# Tuning a nanobody against a cyanobacterial DUF1830 protein

The target, a DUF1830 domain-containing protein from Cyanophyceae: MIRFFPLAASSKVRCTYHNESDRFQIIRVIEEGQWLERTLAAGQRLKFEAYRNSHVDIYIADMAMMVLSDRLSCEGLID

The starting nanobody (VHH): EVQLQESGGGLVQAGGSLRLSCAASGSISDALLVGWYRQAPGKQREVVAVILDGGDLYYVDSVKGRFTISRDNAKNTVYLQMNSLKPEDTAVYYCNVLLRGPGFRSEWGKGTLVTVSS

Co-folded model of the target and the binder:
């Protein structure tokens, strides 16, 4: 039986993402094939919990099209 | 597939009021964004008012205090109450919903013309 040392593996950290653009954005926090989605207006902040190794996809909401703008590590978003 | 149909546009004198409605052919209660945009002649389409998926409301500065967005989920309908109308509000008004899914899906109505005379 292989054992893993669960250092913070079962706990999430508090993160904040700030939409510093002048556009609406869709924020997709991705964990193991699942995701949580939220919409942010220009200047809004999203507070969420995630594992350090999770990532966040940032989509620009440009009227007719959703465009992937960035992919961020949650480690870089820790409070 | 969700189809959107706007109504309530027309000609109105400055200072007057109009109420726009946008009827959806299916449920929009789970939408990421629901709102109203407008396009004046020769200008780019701009956001007017939006309901975000968390329930927060957004208004462009030029309409704050004059316009009110609302929705009735039982009727799958979005409203824009427009008060104290100005000639600068003249535009085609479009309803938009942004639906969830791997690739998202943006649906637009065909628009309703609002003309505000001085």

The site lies mostly on target strands. The binder's CDR2 gathers around target Phe24 and Thr39, CDR1 reaches Ile26 and Thr39, and CDR3 covers Ile26, Arg28, Tyr59 and Met66. Numbering is sequential along each chain, not by an antibody scheme.

All structures and binding effects here come from evaluating computer models, not from measurements.

## Candidate 1: G54A and L98I

G54A in CDR2 with L98I in CDR3 is predicted to strengthen binding, and the pair becomes the baseline. Binder residue 98 keeps target Met66 and trades Ile26 for Ala64. Residue 54 has no consistent contact either way, but neighboring Asp53 gains a salt bridge to target Arg38. Either swap could be responsible.

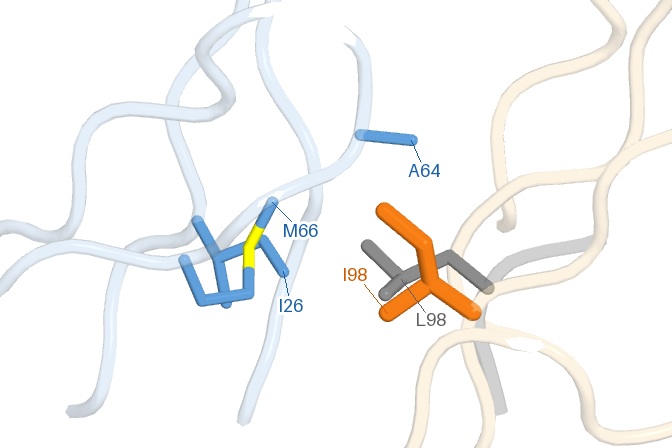
L98I beside target Ile26, Ala64 and Met66, with the old side chain gray, the new one orange and target residues blue. Each close-up shows one of several predicted models, with close polar atoms joined by dashes; the text follows the consensus of the predictions, so the two can differ.

## Candidate 2: L33Y

With L33Y in CDR1, computed binding goes down. Leucine only grazes target Phe24 and Thr39, while tyrosine rests against Phe24. However, binder Arg45, Leu52 and Pro102 lose target Met63, Ala41 and Trp35, respectively, so fitting the larger ring may cost packing elsewhere.

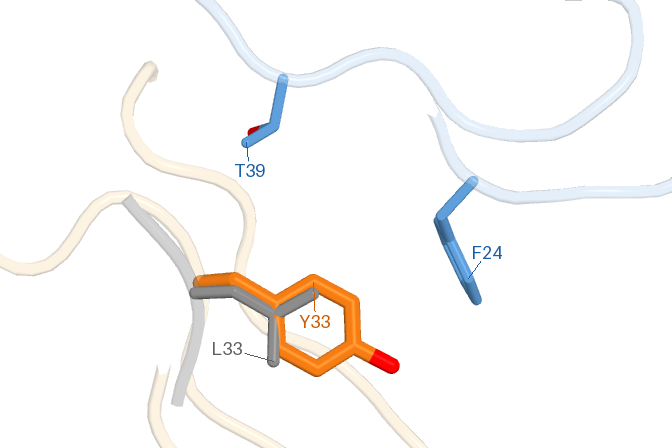
L33Y near target Phe24 and Thr39.

## Candidate 3: D53Q

The CDR2 swap D53Q is disfavored by the calculation. Binder Asp53 lies against target Arg38, pairs with its charge and hydrogen-bonds to the Thr39 backbone. Glutamine offers only a hydrogen bond to the target's Glu37 backbone. A short, negative side chain seems to suit this spot better than a longer, neutral one.

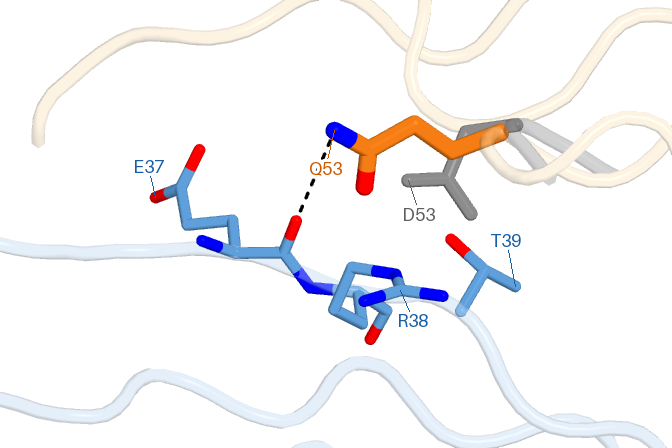
D53Q with target Glu37, Arg38 and Thr39.

## Candidate 4: Y58I and F104R

Combining Y58I in CDR2 with F104R in CDR3 lowers predicted affinity. Binder Phe104 sits against target Ile26, Arg28, Tyr59 and Met66, whereas arginine merely brushes Met66. A positive charge plausibly fits poorly on a largely hydrophobic patch that includes another arginine. Binder residue 58 also moves from target Phe24 to Ala41, and the salt bridge to target Arg38 disappears, so the cause may be shared.

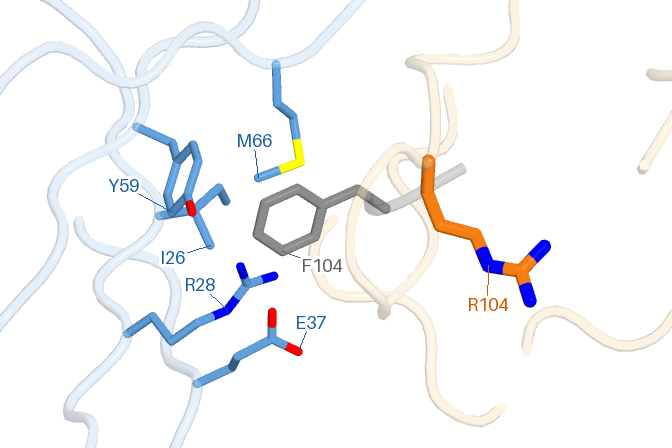
F104R among target Ile26, Arg28, Tyr59 and Met66.

## Candidate 5: S106F

S106F in CDR3 leaves computed binding about the same and is not kept. Serine hydrogen-bonds to the backbone of target Ala64, while phenylalanine spreads over Ala61, Met63, Ala64, Met65 and Met66. The added hydrophobic packing may only offset the lost bond.

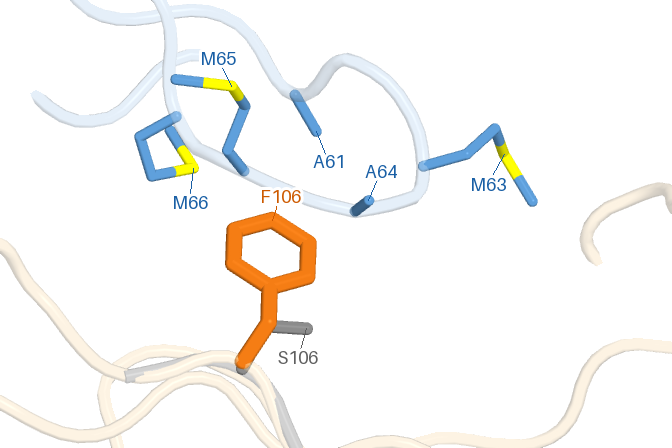
S106F against target Ala61 and Met63 through Met66.

## Candidate 6: D53G

The D53G variant is expected to be a weaker binder. Glycine holds neither target Arg38 nor Thr39, and adjacent binder Leu52 loses target Ala41. Removing the carboxylate is the likely cost, perhaps along with a floppier CDR2.

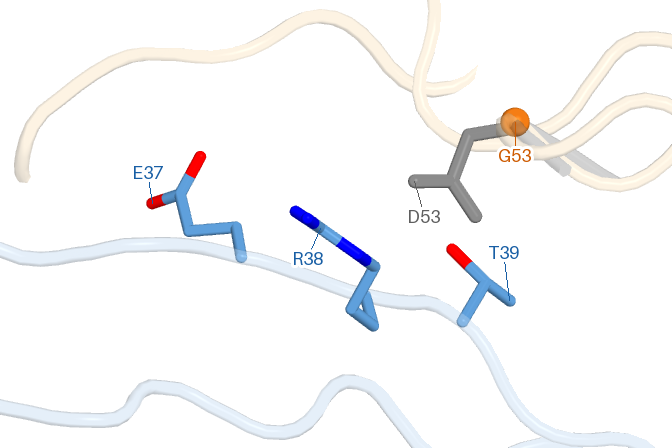
D53G beside target Glu37, Arg38 and Thr39.

## Candidate 7: I98F and P102D

Together, the CDR3 swaps I98F and P102D are predicted to weaken binding. Binder Phe98 retains target Met66 but loses Ala64. Binder Pro102 leans on target Trp35 and makes a backbone hydrogen bond to Arg28. Aspartate does neither, despite a charge that could attract that arginine. Proline's shape may matter here, though neither swap is tested alone.

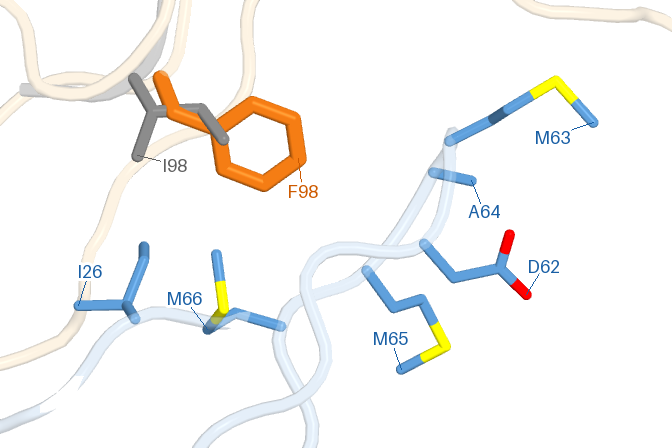
I98F with target Ile26 and Asp62 through Met66.

## Candidate 8: N96F and F104L

Predicted affinity is lower with N96F and F104L in CDR3. Binder residue 96 hardly reaches the target in either form. Leu104 keeps target Ile26, Arg28 and Tyr59 but misses Met66, suggesting that leucine cannot span the patch as the ring does. Binder Asp53 also loses its salt bridge, and either swap could contribute.

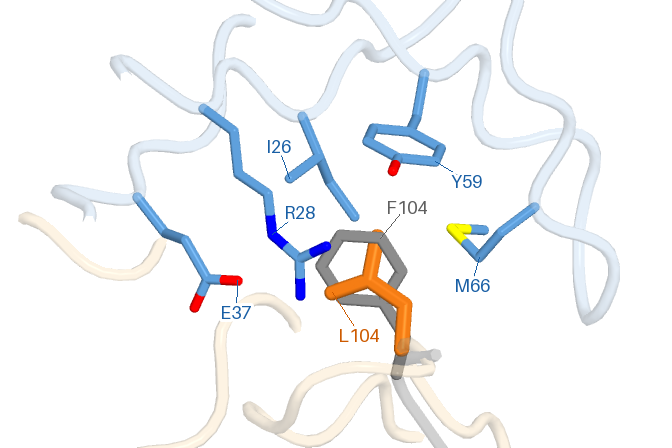
F104L among target Ile26, Arg28, Tyr59 and Met66.

## Candidate 9: D56H and P102Q

The calculation disfavors D56H in CDR2 paired with P102Q in CDR3. Binder residue 56 exchanges a hydrogen bond to target Gln44 for contact with Ala41. Binder Gln102 preserves the backbone bond to target Arg28 but leaves Trp35. Either loss could explain the result.

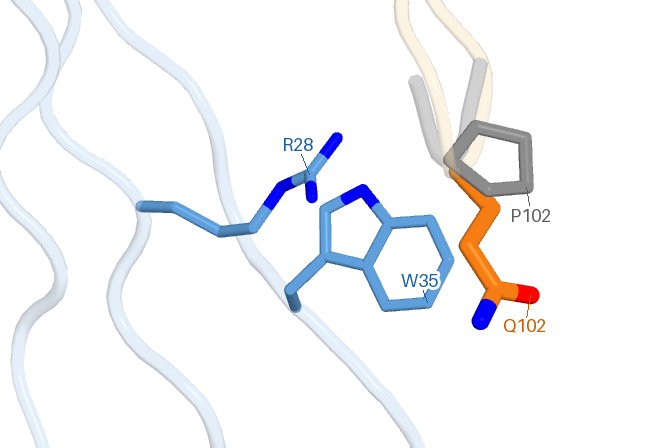
P102Q near target Arg28 and Trp35.

## Candidate 10: D53Q and F104V

Computed binding falls sharply with D53Q plus F104V. The modelled complex is too uncertain to read contacts from. Since D53Q alone costs less against the same baseline, shrinking binder Phe104 to valine probably adds to the damage.

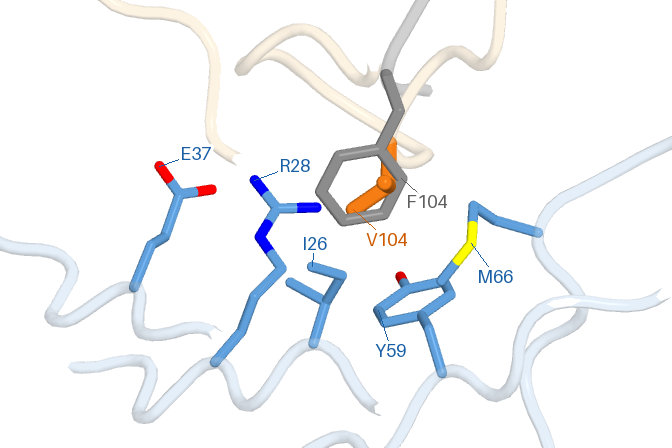
F104V with target Ile26, Arg28, Tyr59 and Met66.

## Candidate 11: V50S and Y58V

The CDR2 pair V50S and Y58V is favored by the calculation and joins the baseline. Both binder positions touch target Phe24 before and after, so the contacts do not explain the gain.

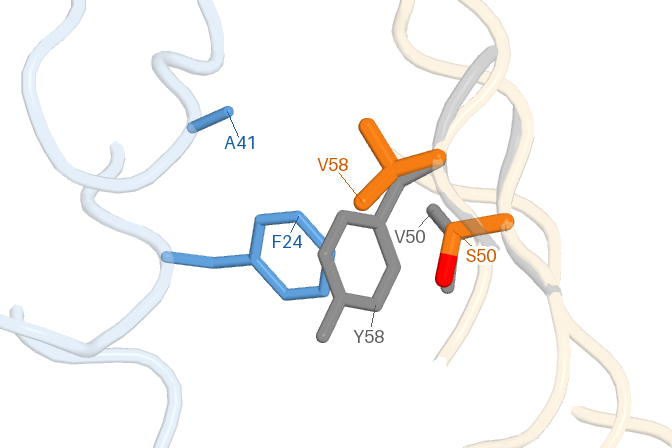
V50S and Y58V near target Phe24 and Ala41.

## Candidate 12: L32G and D56L

L32G in CDR1 with D56L in CDR2 is expected to give a much weaker binder. Binder Leu32 nestles against target Ile26 and Glu37 and hydrogen-bonds through its backbone to Thr39. Glycine loses all of this, suggesting that the side chain helps position the backbone. Binder Leu56 also cannot form aspartate's hydrogen bond to target Gln44, so both swaps are suspects.

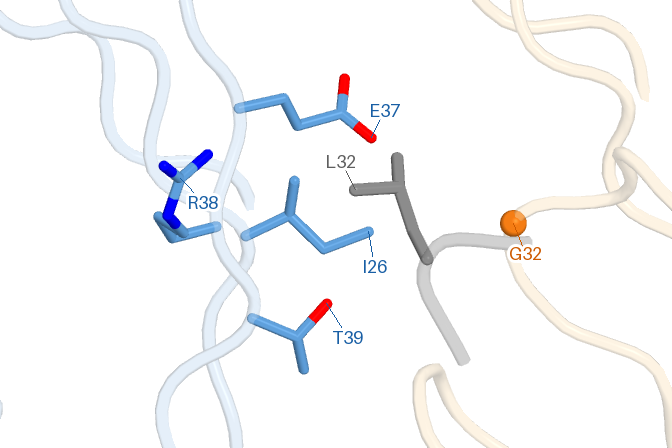
L32G beside target Ile26, Glu37, Arg38 and Thr39.

## Candidate 13: D53Y

With D53Y, predicted affinity is far lower. Tyrosine gives up target Arg38 and the bond to the Thr39 backbone, only skimming Thr39. Binder Leu32 also loses its hold on target Glu37 and Thr39, so the bulky ring appears to disturb CDR1 too.

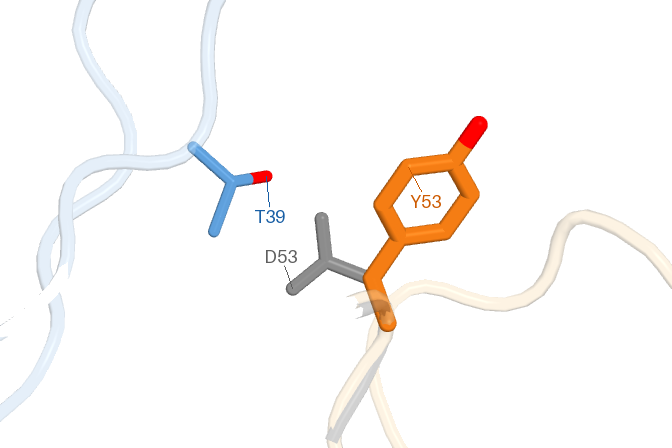
D53Y near target Thr39, with the old binder overlaid on the new pose.

## Candidate 14: V34L and S106N

Computed binding goes up with V34L in CDR1 and S106N in CDR3, and both are kept. Binder residue 106 moves its hydrogen bond from the target's Ala64 backbone to that of Met63, and now rests on Ala64 and Met66. Framework Trp108 also bonds to the Met63 backbone, while binder Ile98 trades target Ala64 for Ile26.

Asparagine may help by combining hydrogen bonding with packing, where serine and phenylalanine each supply just one. Binder residue 34 makes no lasting target contact, but could act indirectly.

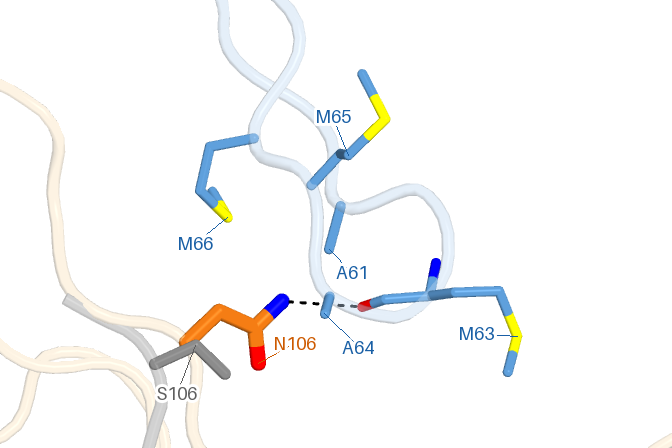
S106N against target Ala61 and Met63 through Met66.

## Candidate 15: S50V

The reversion S50V is predicted to strengthen binding and enters the baseline. Both side chains contact target Phe24, but nonpolar valine probably suits the ring better. Binder Asp53 also gains a hydrogen bond to target Thr39. This hints that Y58V drives the gain in candidate 11, although the background has since changed.

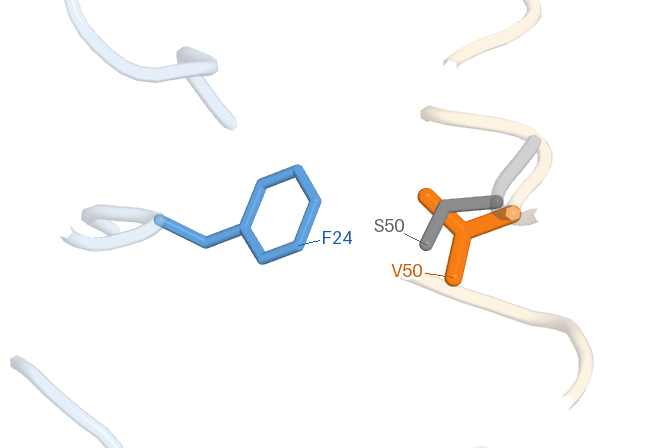
S50V beside target Phe24.

## Candidate 16: V58P and N106H

V58P with N106H is strongly disfavored by the calculation. Binder Pro58 leaves target Phe24, and binder His106 drops the bond to target Met63, instead touching Met65 and bonding to the Met66 backbone. The whole binder shifts, pulling its Leu32 off target Glu37 and Thr39 and its Val47 off Phe24. Proline's backbone constraint or histidine's bulk could be the trigger.

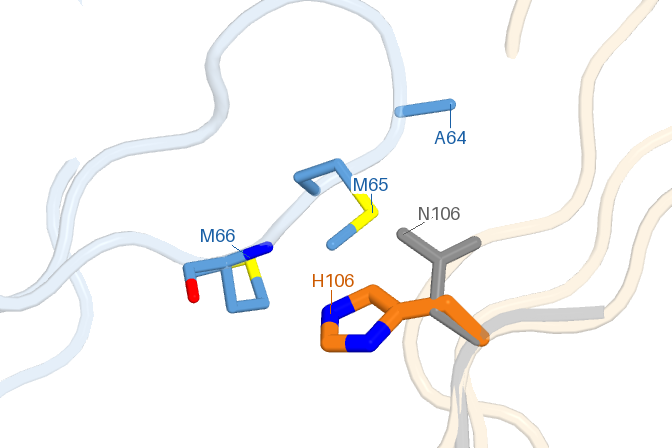
N106H near target Ala64, Met65 and Met66, with the old binder overlaid on the new pose.

## Candidate 17: G103S

Predicted affinity is essentially unchanged by G103S in CDR3, so the baseline stands. Glycine and serine both just graze target Met66, consistent with a peripheral position.

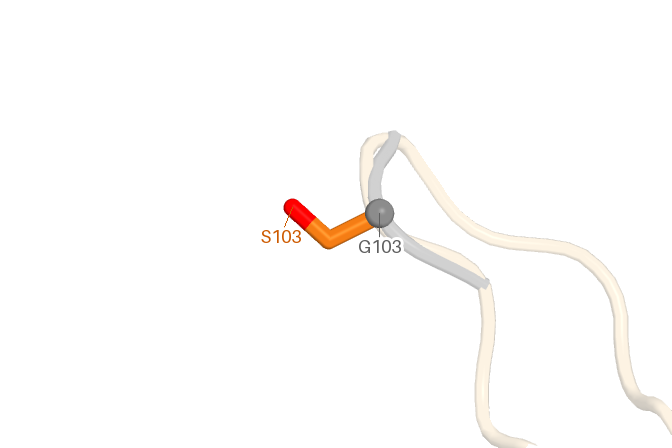
G103S, with no target residue near enough to draw.

## The resulting design

The best design is candidate 15, which differs from the start by V34L, G54A, Y58V, L98I and S106N. Its predicted binding is far stronger, and its interface is modelled with confidence.

Its sequence: EVQLQESGGGLVQAGGSLRLSCAASGSISDALLLGWYRQAPGKQREVVAVILDAGDLVYVDSVKGRFTISRDNAKNTVYLQMNSLKPEDTAVYYCNVILRGPGFRNEWGKGTLVTVSS

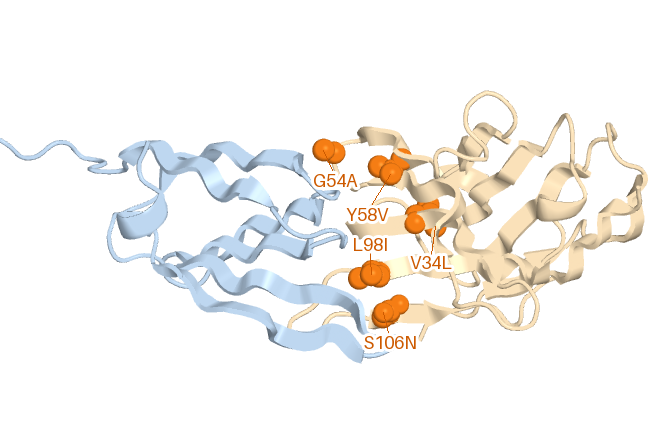
The final complex, with the target pale blue, the binder pale orange and side chains that differ from the start as orange spheres.

## What this target wants

Along the target's Glu37 to Thr39 strand, the predictions favor a binder with hydrophobic Leu32 and short, acidic Asp53. Binder Arg100, never varied, pairs with target Glu37, and binder Asp56 bonds to nearby Gln44. Around target Phe24, the favored set is aliphatic, including binder Val50 and probably Val58.

In CDR3, the calculation prefers designs with aromatic Phe104 across target Ile26, Arg28, Tyr59 and Met66, supported by binder Ile98 and by Pro102 against target Trp35. A compact hydrogen-bonding residue, binder Asn106, appears to suit the target's Met63 loop.

The clearest things to avoid in the binder are glutamine, glycine or tyrosine at 53 and tyrosine at 33. Paired swaps also argue, less directly, against glycine at 32, proline at 58, and replacing Asp56, Pro102 or Phe104. Extra packing alone need not raise predicted affinity, especially when it displaces a hydrogen bond.